# Tuning an antibody against a carbohydrate kinase PfkB domain-containing protein

A tryptophan, with its broad double ring, marks a largely helical site on this target, a carbohydrate kinase PfkB domain-containing protein. The binder is an antibody Fv. Every structure and binding effect described here is predicted by computation, not measured.

Target: MSQILHSDLPHFVAFGEALTDLIRIGPDRWRSGCGGSPWNVAVAMSSLGQLSAFGGAISRDPFGEEIWRSSQKAHLDMRFIQQLLRPPQLAVVREVDPTRYFFIGQDSADLHFHL

Starting antibody: VH: QVQLQQSGPGLVKPSGTLSLTCAVSGAEFTDVSLLSWVRQSPGRGLEWIGGIFVNGMTLYSPSLKSRVTMSVDQPKNQFSLHLTSVTAADTAVYYCARHEKGSVYWGQGTLVTVSS VL: DIQLTQSPSSLSVSVGDRVTITCRASQAVHNATAWYQQKPGKAPKLLLYALRILQSGVPSRFSGSGSGTDFTLTISSLQPEDFATYYCQHFGLSVFFGGGTKVEIK

Numbering runs sequentially along each chain. Antibody residues are marked heavy or light, and all others belong to the target. Each variant is compared with the reference, the best design so far.

## Variant 1: heavy Leu34 to Gln, light Asn31 to Thr

Heavy Leu34, in CDR-H1, rests against helical Ala44, Ser47 and Leu48. Light Asn31, in CDR-L1, hydrogen-bonds to His11. What do glutamine and threonine do here?

Result: A predicted gain, and this becomes the reference. Heavy Gln34 keeps Leu48 and hydrogen-bonds to Ser47, while light Thr31 bonds to both His11 and Gln50. Either added polar pairing may help, although heavy Asp31 loses its bond to the Cys34 backbone.

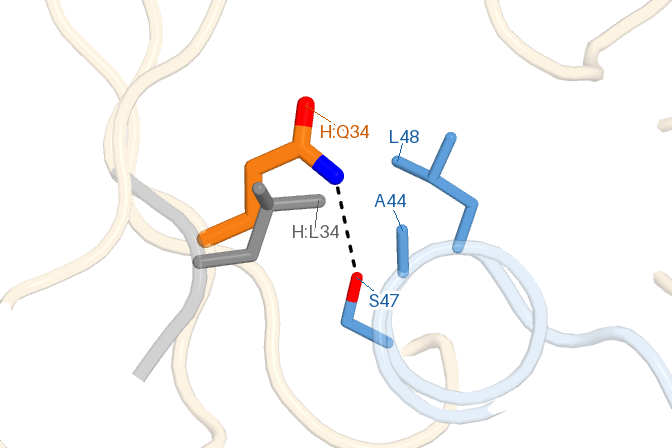
Heavy Leu34 to Gln beside Ala44, Ser47 and Leu48, with the old side chain gray, the new one orange and target residues blue. Throughout, dashed lines are the polar contacts of just the one model drawn; the description keeps to bonds found in a majority of the models.

## Variant 2: heavy Leu59 to Phe, heavy Gly102 to Asn

Heavy Leu59 grazes Ala44, and heavy Gly102, in CDR-H3, skims Ser46, Ser47 and Gly49. How do larger residues fare?

Result: Predicted binding is greatly reduced, with no reliable bound structure. Crowding is possible, as is strain where glycine gave the loop flexibility.

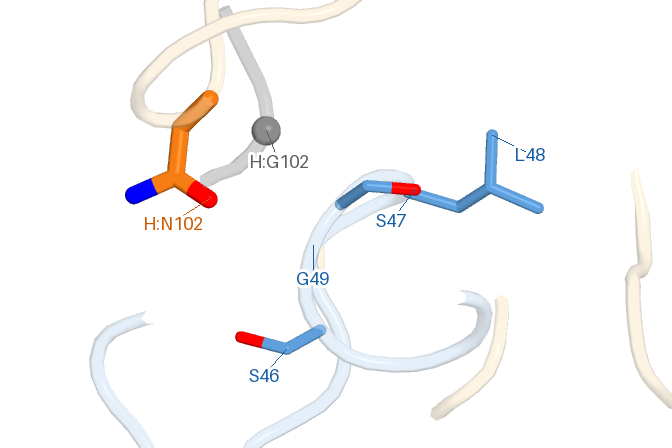
Heavy Gly102 to Asn near Ser46, Ser47, Leu48 and Gly49.

## Variant 3: light Ile53 to Phe, light Phe91 to Trp

Light Ile53 leans on Leu51. Light Phe91, in CDR-L3, nestles against Met45, Leu48, Gly49 and Gln50. What happens when both grow?

Result: A large predicted loss. The antibody cannot be placed with confidence, perhaps because one of the bigger side chains overfills its space.

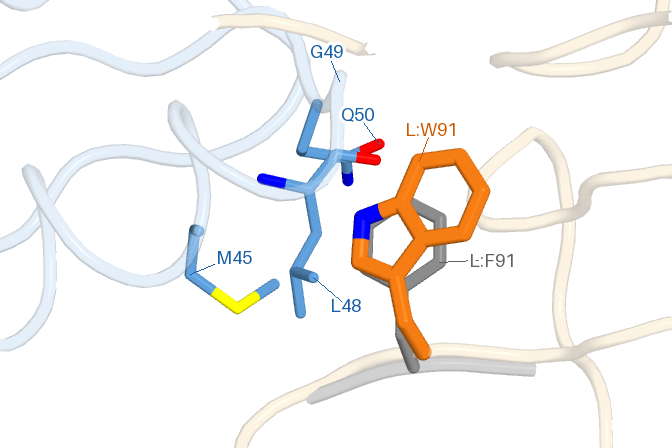
Light Phe91 to Trp among Met45, Leu48, Gly49 and Gln50.

## Variant 4: heavy Gln34 to Ser, light Phe91 to Trp

Heavy Gln34 bonds to Ser47 and shares Leu48 with light Phe91. What if the first shrinks while the second grows?

Result: This is a far poorer predicted binder, with no dependable placement. Light Trp91 is common to this variant and the previous one, making it a suspect, though it is never tested alone.

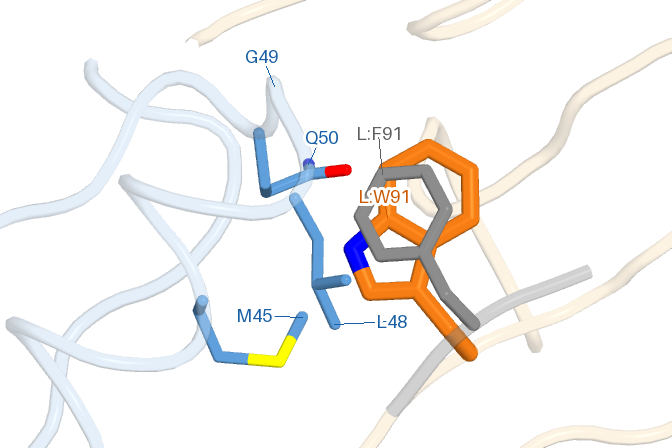
Light Phe91 to Trp beside Met45, Leu48, Gly49 and Gln50.

## Variant 5: heavy Gln34 to Glu, light Leu93 to Phe

Heavy Gln34 meets Ser47 and Leu48, and light Leu93 touches Val41. What follows from adding a charge and a ring?

Result: Predicted binding is sharply reduced, and the arrangement becomes uncertain. Burying a carboxylate beside Leu48 could be costly, but the ring may also contribute.

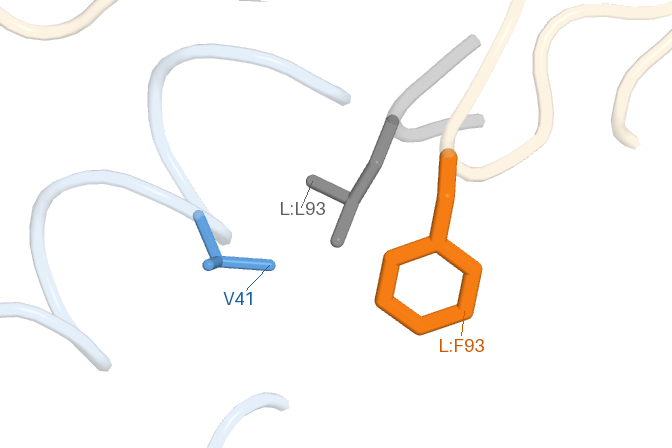
Light Leu93 to Phe near Val41, with the variant overlaid on the reference pose.

## Variant 6: heavy Lys101 to Arg, light Leu93 to Ala

Heavy Lys101 lies against His75, and light Leu93 against Val41. What comes of enlarging one and trimming the other?

Result: Predicted binding is essentially unchanged, so the reference stays. Heavy Arg101 keeps His75 and reaches Gly49, while light Ala93 makes no lasting contact. The Val41 contact seems dispensable, unless the two effects cancel.

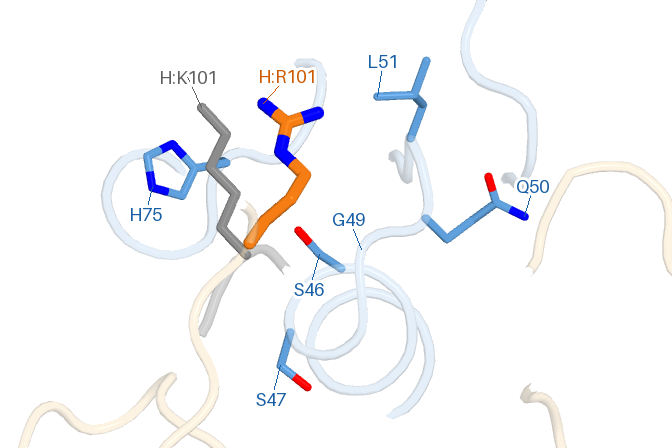
Heavy Lys101 to Arg near Gly49 and His75.

## Variant 7: heavy Asn55 to Ser, heavy Gly102 to Glu

Heavy Asn55, in CDR-H2, hydrogen-bonds to Asn40 and the Cys34 backbone. Heavy Gly102 brushes Ser46, Ser47 and Gly49. How do serine and glutamate compare?

Result: The predicted loss is large, leaving no trustworthy model of the complex. Serine may be too short for those bonds, and both replacements of heavy Gly102 now accompany steep losses, suggesting little room there.

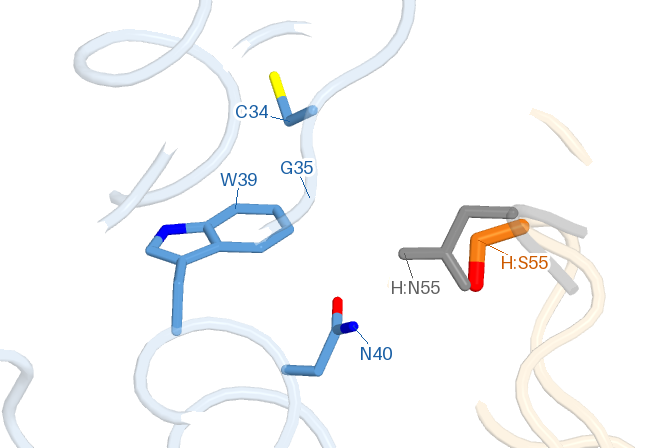
Heavy Asn55 to Ser near Cys34 and Asn40, with the variant overlaid on the reference pose.

## Variant 8: light Phe91 to Tyr, light Gly92 to Leu

Light Phe91 covers Met45, Leu48, Gly49 and Gln50, while light Gly92 only grazes Met45 and Leu48. What do an extra hydroxyl and a branched side chain bring?

Result: A much poorer predicted binder emerges, without a convincing bound position. Either addition could crowd the closely fitted loop.

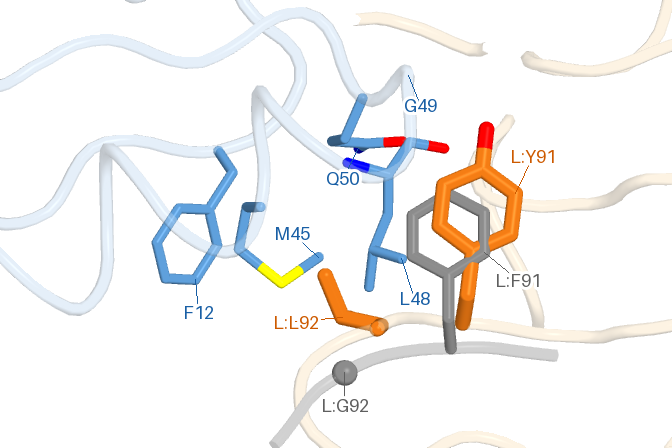
Light Phe91 to Tyr and light Gly92 to Leu near Met45, Leu48, Gly49 and Gln50.

## Variant 9: heavy Val32 to Trp, light Phe91 to Glu

Heavy Val32, in CDR-H1, sits among Val43, Ser70, Lys73 and Ala74, and light Phe91 against Met45, Leu48, Gly49 and Gln50. How does the site respond to bulk at one and charge at the other?

Result: Predicted binding is heavily reduced, and no binding mode is well supported. Tryptophan may not fit between the helices, and glutamate probably suits the greasy Met45 and Leu48 surface poorly.

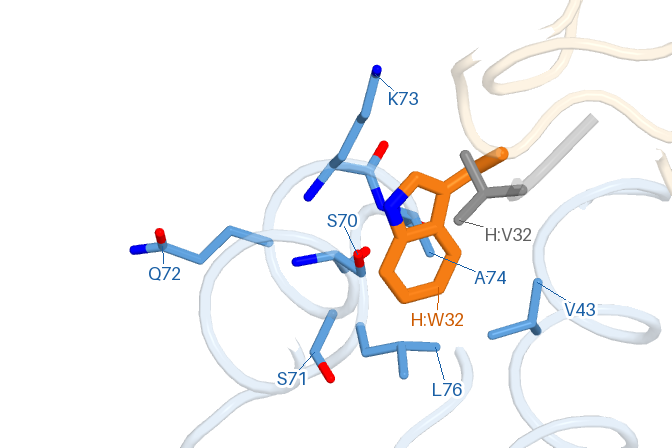
Heavy Val32 to Trp near Val43, Ser70, Lys73 and Ala74, with the variant overlaid on the reference pose.

## Variant 10: heavy Gln34 to Phe, light Tyr49 to Arg

Heavy Gln34 bonds to Ser47 and touches Leu48. Light Tyr49, a framework residue, rests on Gly49. What if one position gains a ring and the other gives one up?

Result: Predicted binding is improved, and both mutations enter the reference. Heavy Phe34 gives up the hydrogen bond but covers Ala44, Ser47 and Leu48. Light Arg49 bonds to the Gly49 backbone, and heavy Val32 regains a Trp39 contact lost in variant 1. Broader packing, the backbone bond or both could be responsible.

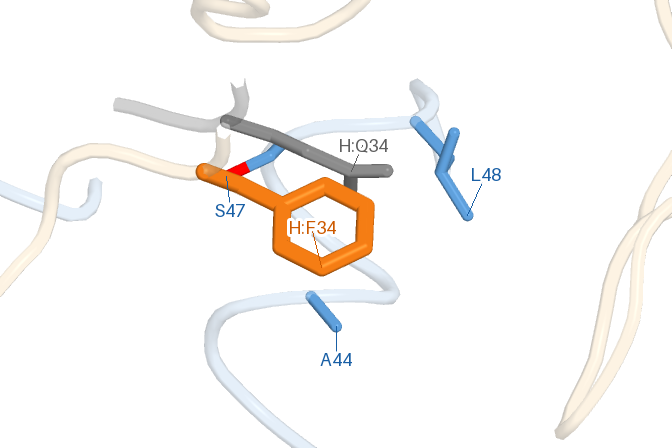
Heavy Gln34 to Phe against Ala44, Ser47 and Leu48.

## Variant 11: heavy Phe34 to Tyr, heavy Phe53 to Trp

Heavy Phe34 covers Ala44, Ser47 and Leu48, next to heavy Phe53 of CDR-H2 on Asn40, Val43 and Ala44. What happens when both rings carry a hydrogen-bond donor?

Result: This is a better predicted binder and the new reference. Heavy Tyr34 holds Ser47 and Leu48, while heavy Trp53 lies over Ala44 and hydrogen-bonds to Ser47. Heavy Met57 gains Ala44, heavy Asn55 releases Asn40, and heavy Asp31 is no longer near the like-charged Glu66. Pairing Ser47 while keeping aromatic cover plausibly helps, though neither mutation is isolated.

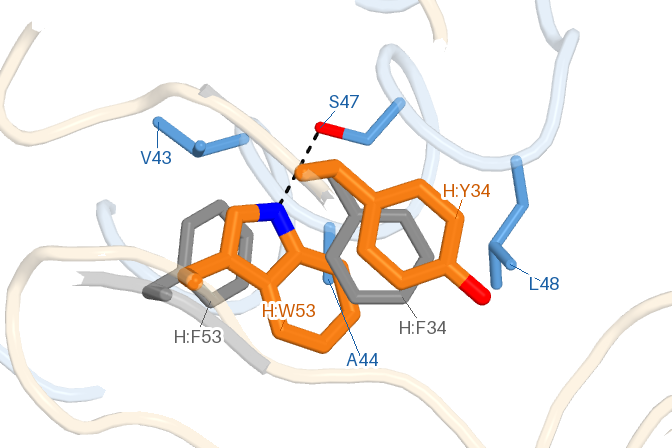
Heavy Phe53 to Trp and heavy Phe34 to Tyr near Val43, Ala44, Ser47 and Leu48, with the old binder overlaid on the new pose.

## Variant 12: heavy Thr30 to Glu, light Val95 to Tyr

Heavy Thr30 touches Lys73, and light Val95 just reaches Leu48. What do an acid and a ring do in their places?

Result: A predicted loss. Heavy Glu30 forms a salt bridge with Lys73 and light Tyr95 presses on Leu48, but heavy Asp31 loses its bond to Ser70 and heavy Met57 leaves Ala44. The new contacts may come at the expense of the surrounding fit.

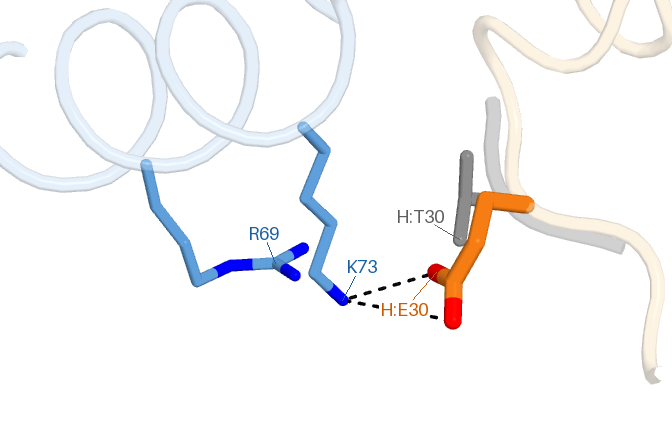
Heavy Thr30 to Glu near Arg69 and Lys73.

## Variant 13: heavy Val32 to Ala, heavy Tyr34 to Gln

Heavy Val32 contacts Trp39, Val43, Lys73 and Ala74, and heavy Tyr34 covers Ser47 and Leu48. How do smaller side chains perform?

Result: Predicted binding is greatly reduced. Heavy Ala32 retains only Ala74, heavy Gln34 bonds to Ser47 again, and heavy Glu100 loses its bond to His75. Since glutamine served in an earlier reference, the emptied pocket looks the likelier cause, though losing the ring may add to it.

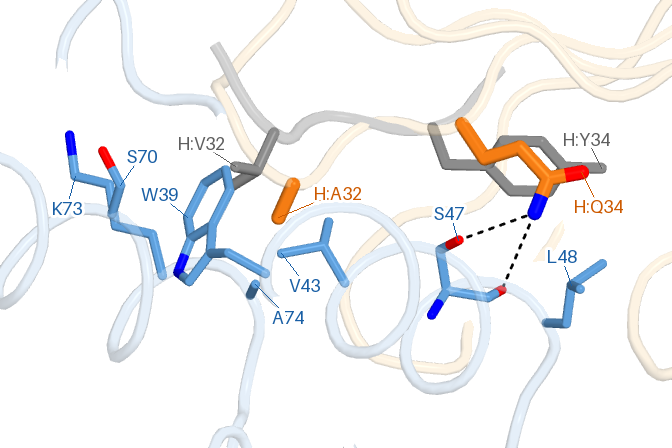
Heavy Val32 to Ala and heavy Tyr34 to Gln near Trp39, Val43, Ser47, Leu48 and Ala74.

## Variant 14: heavy Val32 to Asn, heavy Tyr34 to Leu

Heavy Val32 again starts beside Trp39, Val43, Lys73 and Ala74, and heavy Tyr34 on Ser47 and Leu48. What about an amide and the original leucine?

Result: The variant is a poorer predicted binder. Heavy Asn32 keeps Val43 and Ala74 and bonds to the Ser70 backbone, but drops Trp39 and Lys73. Heavy Leu34 keeps both partners, and heavy Asp31 loses its Ser70 bond. The new bond apparently cannot repay the lost contacts.

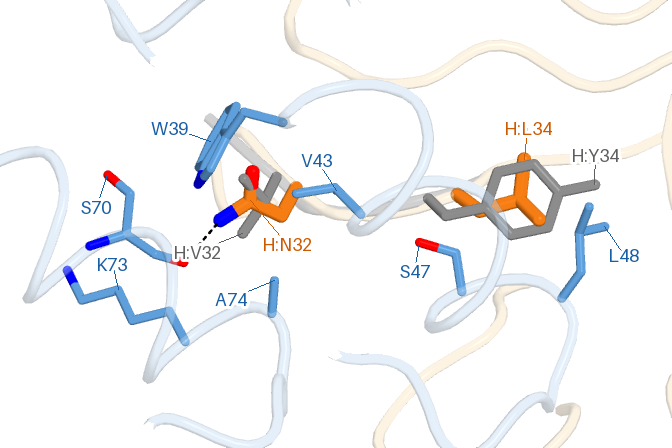
Heavy Val32 to Asn and heavy Tyr34 to Leu near Trp39, Val43, Ser47, Leu48 and Ser70.

## Variant 15: heavy Lys101 to Arg, light Ala50 to Leu

Heavy Lys101 rests on His75, while light Ala50, in CDR-L2, lightly touches His11, Gly49, Gln50 and Leu51. What does enlarging both achieve?

Result: Predicted binding is reduced. Heavy Arg101 bonds to His75, and light Leu50 meets Gln50 and Leu51. However, light Thr31 loses its Gln50 bond, light Arg49 its packing against Gly49, and light Ile53 its Leu51 contact. Arginine seemed tolerated in variant 6, so the leucine probably displaces its neighbors.

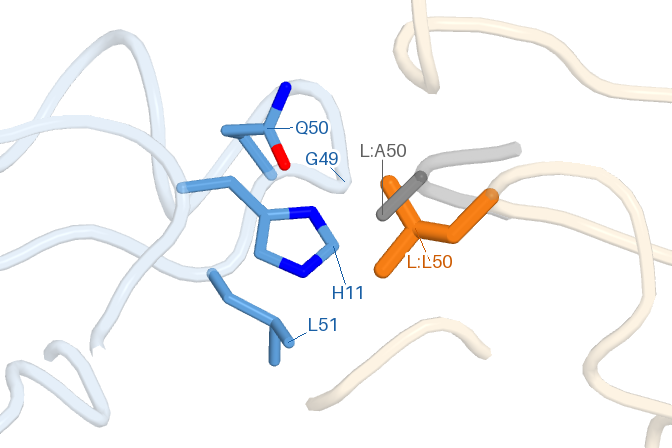
Light Ala50 to Leu among His11, Gly49, Gln50 and Leu51.

## What this target wants from a binder

Variant 11 is the best design, a far better predicted binder than the start, with a confidently modelled interface. It carries heavy Tyr34, heavy Trp53, light Thr31 and light Arg49.

Final antibody: VH: QVQLQQSGPGLVKPSGTLSLTCAVSGAEFTDVSYLSWVRQSPGRGLEWIGGIWVNGMTLYSPSLKSRVTMSVDQPKNQFSLHLTSVTAADTAVYYCARHEKGSVYWGQGTLVTVSS VL: DIQLTQSPSSLSVSVGDRVTITCRASQAVHTATAWYQQKPGKAPKLLLRALRILQSGVPSRFSGSGSGTDFTLTISSLQPEDFATYYCQHFGLSVFFGGGTKVEIK

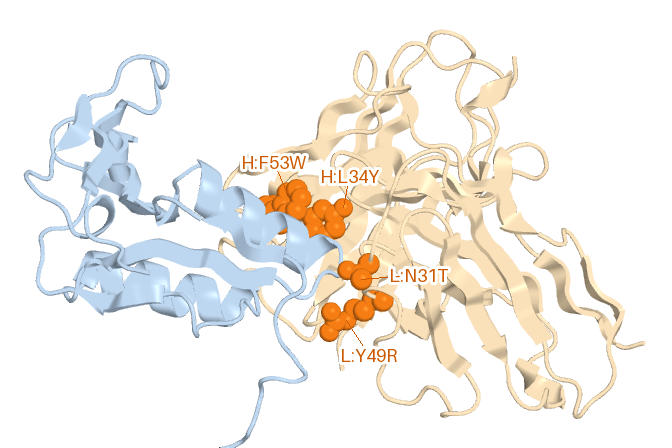
The final complex, with the target pale blue, the binder pale orange and side chains that differ from the start as orange spheres.

The predictions favor aromatic cover from heavy positions 34 and 53 over Ala44, Ser47 and Leu48, with a hydrogen bond to Ser47. They favor a compact hydrophobic residue, valine, at heavy 32 beside Trp39, Val43 and Ala74, and phenylalanine at light 91 against Met45 and Leu48. Polar partners suit the loops: light Thr31 for His11 and Gln50, light Arg49 for the Gly49 backbone, and heavy Glu100 for His75.

Because mutations come in pairs, the cautions are inferences. The predictions argue against replacing heavy Val32 or light Phe91, enlarging heavy Gly102, light Gly92 or light Ala50, placing an acid beside Leu48, and adding contacts that dislodge existing ones.